# Editing a nanobody against a Methanobacteriaceae flavodoxin

The starting design is a 126-residue nanobody that sits against a flavodoxin from Methanobacteriaceae, with its CDR3 along a target helix and CDR1 and part of the framework completing the footprint. Every structure here is computed, and every statement about binding is inferred from those models, with nothing measured.

Target sequence: MKTAIIYVSSHHGNTKKVLDVMAYSNDIDLLKISEAKKTDFSVYDAIGFASGIYFHKFHKGIEKLASEIDLTGKKVFTVYTCGINYINYARGIQKTIRSQDCEFIGGFSCRGYDTYGFFEKIGGIAKNHPNEKDFRKAREFIKNNLR

Starting design: QVQLVETGGGLVQPGGSLRLSCTASGFTSGIQNERWVRQAPGKGLEWLSGINLNDGSTTYADSVKGRFTISRDNAKNTLYLQMNSLQPDDTAVYFCAAKVAIIDPFGDEPTVDIYWGQGTQVTVSS

Here is the predicted structure of the unmutated complex.
């Protein structure tokens, strides 16, 4: 199953670290927003949307692409990392995905080391994330959903 | 850290053939797969063909099956695209790209990136 994951990753690169683990042994291409804007997605069977969480939401550029790319007939999933993982921060982008003629196959999330804003003043949160337990779960997510 | 350079583009008449080359240099041991992609005027990037360096398997987009052949000379780190039966709508800039994975020997996580060549122009015209 040929897969593209469109991503934004900043701060400590938490999201990219998870995506690298997902893509390492799988038929997965990791595309930045700028690459995705130039891409004909007809060759891909599955599309993932990935970002860190900004103001309790996905990156706006990723949400915009989820509304613009023709997802018809594709398997679609979300990936995010966050400092405090207590709600579904992907609810908005998942609603956009589910409004289209595609198959939403799930979302993966884990914590990531976060020093954004106030958290910098206290030395950050989730310093040990993502960790090997998170990476194992990320590999299982891909195995279970993109067979 | 991986550099890709395409050569072999040019002007060809309809029905003609061209062979594109893409030579990889730098940290080439991490290359997992390579592909050819083209961009016609005013169009997006169209994936054409790929080769898996681990098992040598090849794949083709329907638009080029039977006309284009991907191959690789591993000793030269050179990827090829043999293009036959070219038509005017094959006119495009042709890019090679490589998926490269690197694992730090001290046990860090893998890093996976796509590296692109500069592209070579193919023009099919009378």
């Amino acid at each position: 199953m040929k897969t593209a994951i469109i991503y934004v990753s900043s701060h400590h690169g938490n999201t990219k670290k998870v995506l690298d683990v997902m893509a390492y042994s799988n038929d997965i291409d990791l595309l930045k927003i700028s690459e995705a804007k130039k891409t004909d997605f007809s060759v891909y069977d599955a599309i993932g949307f990935a970002s860190g969480i900004y103001f309790h939401k996905f990156h706006k550029g990723i949400e915009k692409l989820a509304s613009e790319i023709d997802l018809t007939g594709k398997k679609v999933f979300t990936v995010y990392t966050c400092g405090i993982n207590y709600i579904n921060y992907a609810r908005g982008i998942q609603k956009t995905i589910r409004s289209q003629d595609c198959e939403f196959i799930g979302g993966f999330s884990c914590r990531g080391y976060d020093t954004y804003g106030f958290f910098e003043k206290i030395g950050g949160i989730a310093k040990n994330h993502p960790n090997e337990k998170d990476f194992r779960k990320a590999r299982e997510f891909i195995k279970n959903n993109l067979r | 850290q991986v550099q890709l350079v395409e050569t072999g583009g040019g002007l060809v008449q309809p029905g003609g053939s061209l062979r594109l080359s893409c030579t990889a240099s730098g940290f080439t041991s991490g290359i997992q797969n390579e592909r050819w992609v083209r961009q016609a005027p005013g169009k997006g990037l169209e994936w054409l063909s790929g080769i898996n360096l681990n098992d040598g398997s090849t794949t083709y987009a329907d638009s080029v099956k039977g006309r284009f052949t991907i191959s690789r000379d591993n000793a030269k780190n050179t990827l090829y695209l043999q293009m036959n039966s070219l038509q005017p709508d094959d006119t495009a800039v042709y890019f090679c790209a490589a998926k490269v994975a690197i694992i730090d020997p001290f046990g860090d996580e893998p890093t996976v990136d796509i590296y692109w060549g500069q592209g070579t122009q193919v023009t099919v015209s009378s």

Numbering runs sequentially along each chain and follows no antibody scheme. The binder's Ala101, Ile103, Pro110 and Val112 gather around target Tyr24, while its Gln32 and Lys99 hydrogen-bond to the nearby target backbone. Binder Arg35 and Ile114 meet Asp29 on a target strand. From the framework, Leu45 makes backbone hydrogen bonds with target Lys38 and Asp40, and Trp47 rests against target Lys2 and Val43.

## Step 1: D108G

Provided D108G is present, the binder's hold on the target is predicted to tighten greatly. Neither aspartate nor glycine makes a lasting target contact at this CDR3 position, so direct contacts don't explain the gain. The neighbouring Glu109 does gain packing against target Val21, while also coming near the like-charged target Glu132. Perhaps glycine lets the loop settle more comfortably, or shedding a negative charge helps. This variant becomes the current lead.

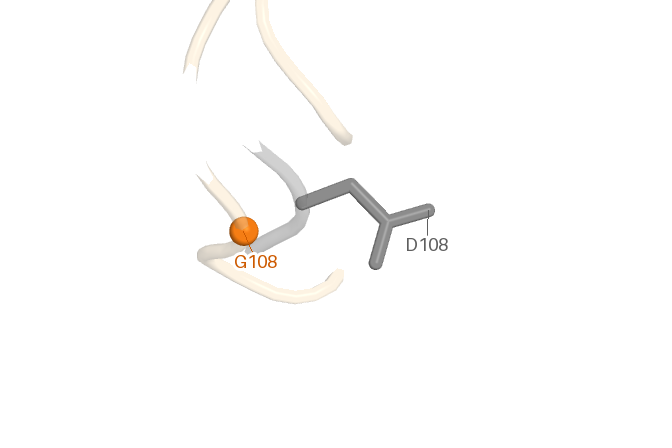
D108G, with no target residue near enough to draw; close-ups show the old side chain in gray, the new one in orange and target residues in blue. Here and below, any dashes link polar atoms that lie close in one sampled model; the description keeps to bonds found in a majority of the models.

## Step 2: V112N

Set against the current lead, the V112N variant has far inferior predicted binding. Val112 in CDR3 lies against target Asp20, Ala23 and Tyr24, and its backbone hydrogen-bonds to target Lys16 and Asp20. With asparagine, the binder cannot be placed reliably. The likely trouble is that a polar amide gives up water to sit on a surface better suited to hydrocarbon.

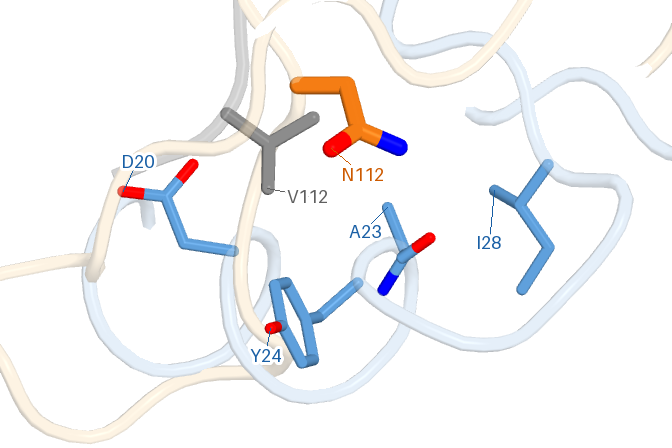
V112N laid onto the earlier design's pose, with target Asp20, Ala23, Tyr24 and Ile28.

## Step 3: T28I

Once T28I is introduced, the modelled interaction persists essentially unaltered. This CDR1 position has no consistent contact with the target as either residue, so the extra hydrophobic surface presumably has nothing to cover. The current lead keeps threonine.

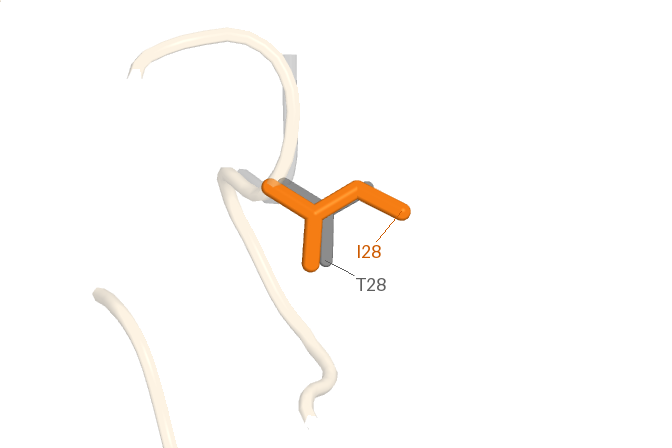
T28I, with no target residue close enough to be drawn.

## Step 4: Q32L

With Q32L in place, the binder is expected to bind about as well as the current lead. Gln32 in CDR1 hydrogen-bonds to the backbone of target Tyr24. Leucine cannot make that bond but packs against the same residue, and binder Lys99 adds contact with target Ala23. It looks like an even trade, and the edit is not carried forward.

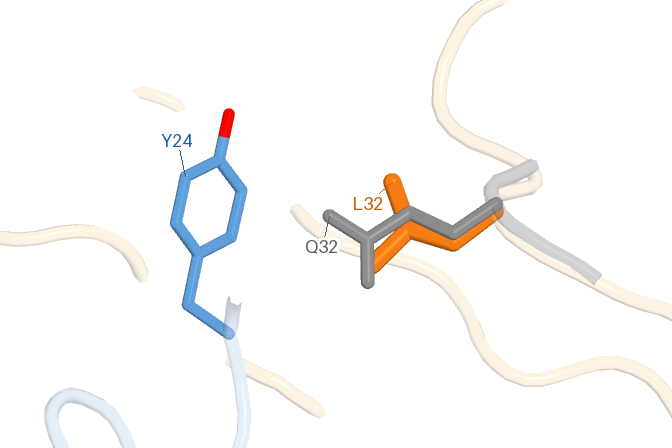
Q32L beside target Tyr24.

## Step 5: V112R

With V112R present, the predicted hold loosens sharply. Valine's fit against target Asp20, Ala23 and Tyr24 gives way to a complex with no dependable arrangement. Arginine could in principle pair with Asp20, but it is probably too long and too polar for this spot. Since the much smaller asparagine also fares badly, size alone is unlikely to be the issue. Valine stays.

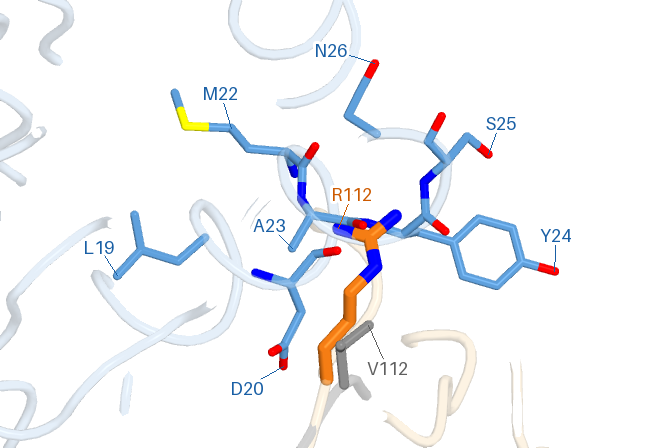
V112R laid onto the earlier design's pose, with target residues including Asp20, Ala23 and Tyr24.

## Step 6: E109H

Compared with the current lead, the E109H variant shows superior computed binding. Glu109 in CDR3 packs against target Val21 and Phe135 in mixed electrostatic surroundings, forming a salt bridge with target Arg139 but lying close to target Glu132. Histidine keeps the Phe135 contact, leans on target Lys17 and hydrogen-bonds to its backbone. A largely neutral ring plausibly relieves the repulsion and adds enough contact to outweigh the lost salt bridge. The current lead is now D108G+E109H.

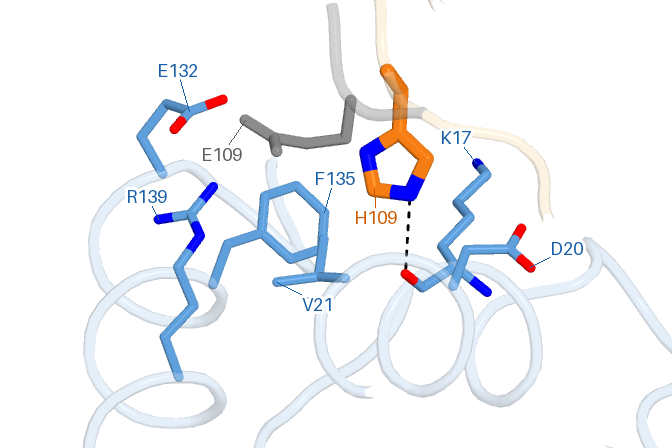
E109H among target Lys17, Asp20, Val21, Glu132, Phe135 and Arg139.

## Step 7: I103L

After I103L is introduced, the predicted interaction is much the same. Both isomers bring a similar amount of hydrocarbon from CDR3 to target Tyr24, and the contact seems indifferent to where the side chain branches. Isoleucine is retained.

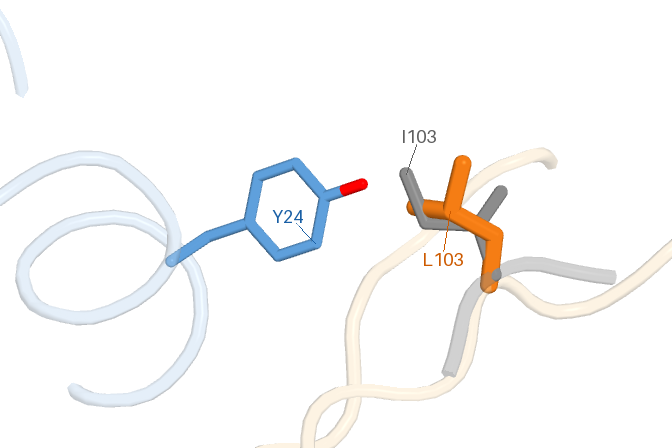
I103L next to target Tyr24.

## Step 8: T111G

With T111G in place, the binder is expected to bind far worse. Thr111 in CDR3 only grazes target Lys16 and Asp20, and glycine still grazes Asp20, so the larger changes lie elsewhere. Binder Ile103 comes off target Tyr24, binder Pro110 comes off target Val21, and binder Trp116 loses a hydrogen bond to target Glu35. New contacts from binder His109 to target Val21 and Glu132 do not make up the difference. The β-branched threonine probably holds the loop in a shape that positions its neighbours, and it stays.

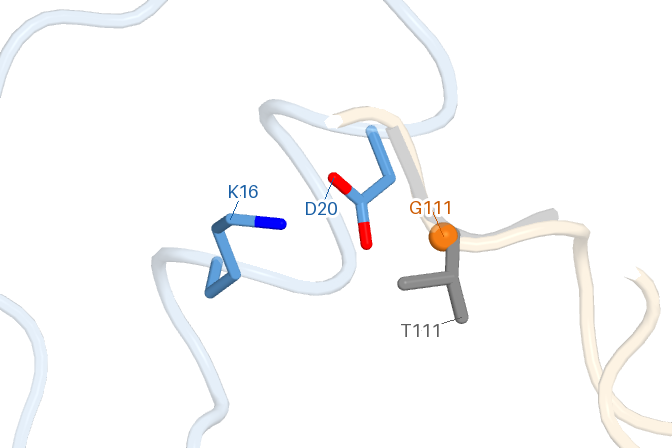
T111G with target Lys16 and Asp20.

## Step 9: R35G

When R35G is present, the modelled hold loosens drastically. Arg35 in CDR1 forms a salt bridge with target Asp29, though it also lies near the positive target Lys2. With glycine, no trustworthy binding pose emerges. The salt bridge seems worth much more than any repulsion costs, although glycine may also unsettle the binder's own backbone. The edit is dropped.

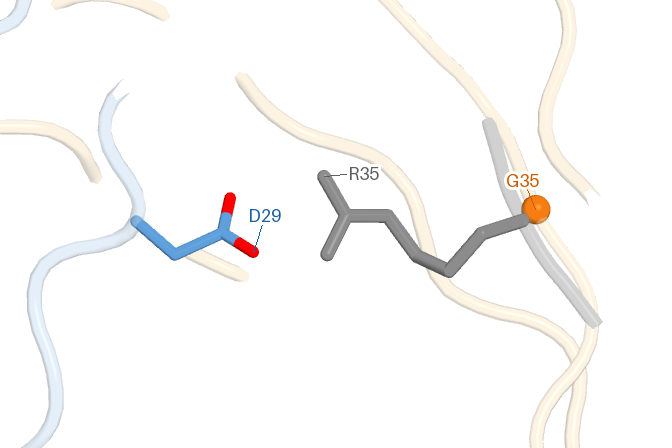
R35G laid onto the earlier design's pose, with target Asp29.

## Step 10: K99I

Against the current lead, the K99I variant is far inferior in predicted binding. Lys99 in CDR3 hydrogen-bonds to the backbone of target Ala23, Asn26 and Ile28, where the helix runs through a loop into a strand. Exposed carbonyls at a helix end are natural partners for an ammonium group. Isoleucine has neither the reach nor the donors, which likely explains the loss, and it merely brushes target Asp29. A new bond from binder Gln32 to the backbone of target Ser25 does not compensate, so lysine stays.

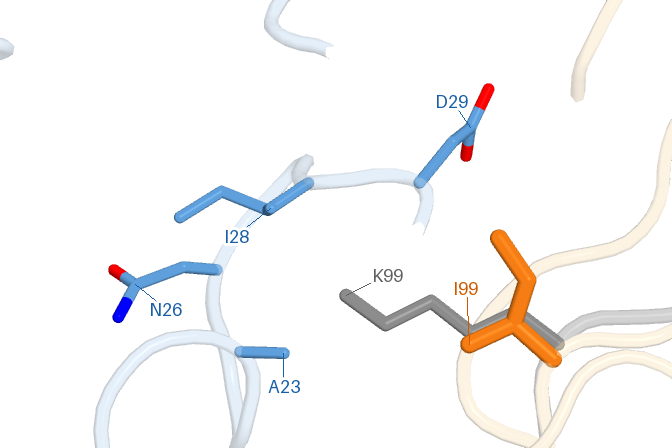
K99I with target Ala23, Asn26, Ile28 and Asp29.

## Step 11: I114F

Once I114F is introduced, the computed interaction strengthens. Ile114 in CDR3 rests on target Asp29, and phenylalanine extends that contact to target Leu30, although binder Trp116 loses its hydrogen bond to target Glu35. The ring may fit this strand better than the β-branched isoleucine does. The current lead becomes D108G+E109H+I114F.

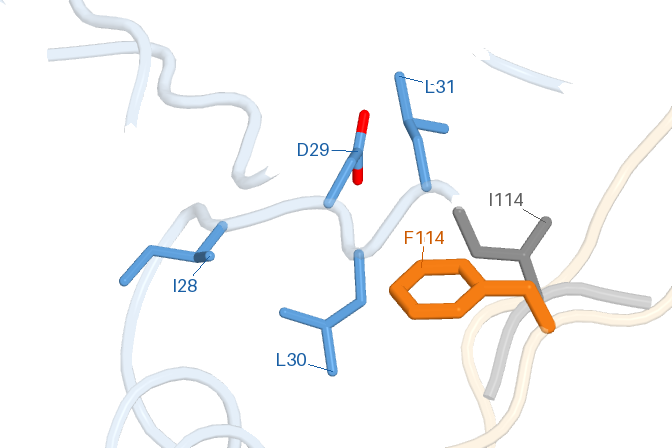
I114F beside target Ile28, Asp29, Leu30 and Leu31.

## Step 12: D113P

With D113P in place, the binder is predicted to bind far worse. Asp113 in CDR3 forms a salt bridge with target Lys16 in the starting design but only skims it in the current lead. Even so, proline leaves the binder without a reliable placement. A backbone effect is plausible, since proline removes an amide hydrogen and constrains the chain right beside binder Val112 and its backbone hydrogen bonds. Aspartate is kept.

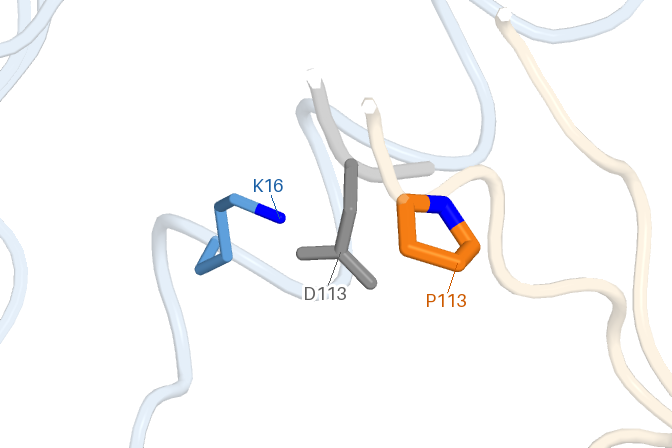
D113P with target Lys16.

## Step 13: F114L

With F114L present, the predicted hold stays about where it is. Leucine replaces the ring's packing on target Asp29 and Leu30 with glancing contacts to target Leu30, Leu31 and Glu35, and binder Trp116 regains its bond to Glu35. That may offset the lighter packing, though the contacts don't clearly explain why leucine matches phenylalanine when isoleucine does not. The current lead keeps phenylalanine.

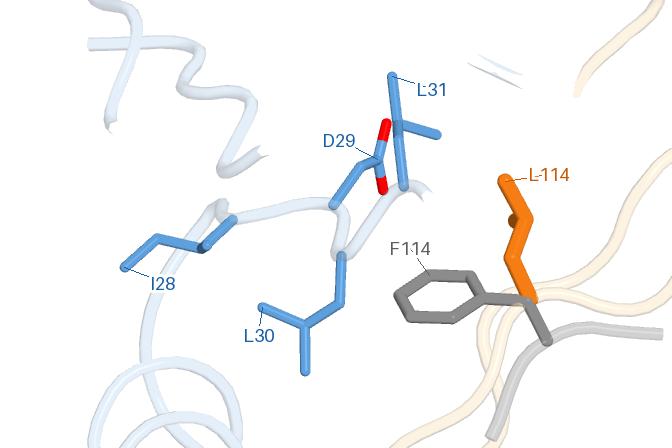
F114L beside target Ile28, Asp29, Leu30 and Leu31.

## Step 14: F114K

Set beside the current lead, the F114K variant has inferior modelled binding. Lysine gains a salt bridge with target Glu35 but gives up the packing on target Asp29 and Leu30, and binder Gln32 loses its bond to the backbone of target Tyr24. Surface salt bridges compete with water, and this one apparently doesn't repay those losses. The edit is set aside.

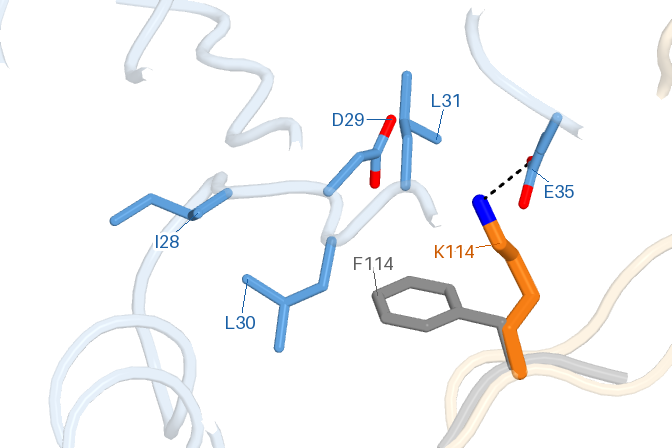
F114K with target Ile28, Asp29, Leu30, Leu31 and Glu35.

## Step 15: Q32G

Once Q32G is introduced, the predicted interaction weakens greatly. Glutamine's hydrogen bond to the backbone of target Tyr24 disappears, and glycine makes no lasting contact in its place. Since leucine is tolerated, that bond alone is unlikely to be the reason. The position seems to need a side chain that reaches Tyr24, or one that keeps CDR1 from becoming too flexible. Glutamine stays.

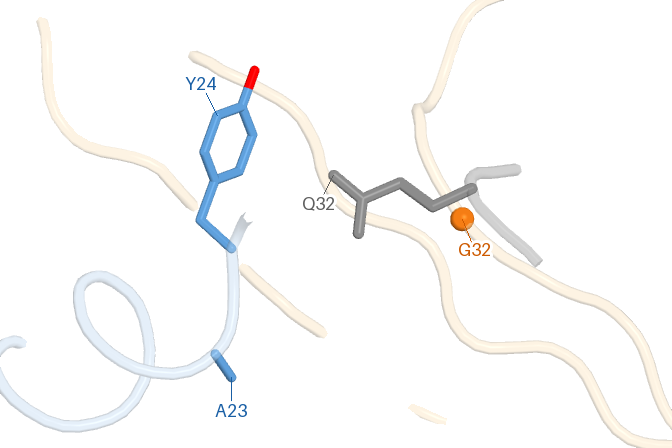
Q32G with target Ala23 and Tyr24.

## The final design: D108G+E109H+I114F

The best design overall carries D108G+E109H+I114F, all in CDR3. Its interface is modelled with confidence, and its predicted binding is far better than that of the starting design.

Final sequence: QVQLVETGGGLVQPGGSLRLSCTASGFTSGIQNERWVRQAPGKGLEWLSGINLNDGSTTYADSVKGRFTISRDNAKNTLYLQMNSLQPDDTAVYFCAAKVAIIDPFGGHPTVDFYWGQGTQVTVSS

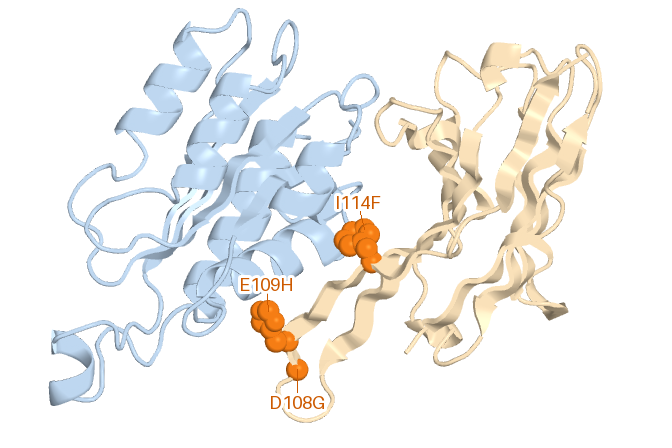
The whole final complex, with the target in pale blue, the binder in pale orange and the side chains changed by D108G+E109H+I114F as orange spheres.

## What this target wants from a binder

The predictions favor nonpolar packing around target Tyr24, with a compact valine at binder position 112 and either isoleucine or leucine at 103. They also favor two positive anchors on the binder: Lys99 for the backbone at the end of the target helix, and Arg35 for target Asp29. Binder position 32 does well with glutamine or leucine reaching Tyr24, position 109 prefers histidine to glutamate, and position 114 does best with phenylalanine or leucine along the target strand. Framework Leu45 and Trp47 keep their contacts in the final design, but no edit tests them.

The models disfavor polar or charged replacements at binder position 112, lysine at 114, proline at 113 and the removal of either anchor. Glycine depends on where it goes: it is strongly favored at 108 and very costly at 32, 35 and 111. Even a residue that hardly meets the target deserves care, because it may shape the loop that does.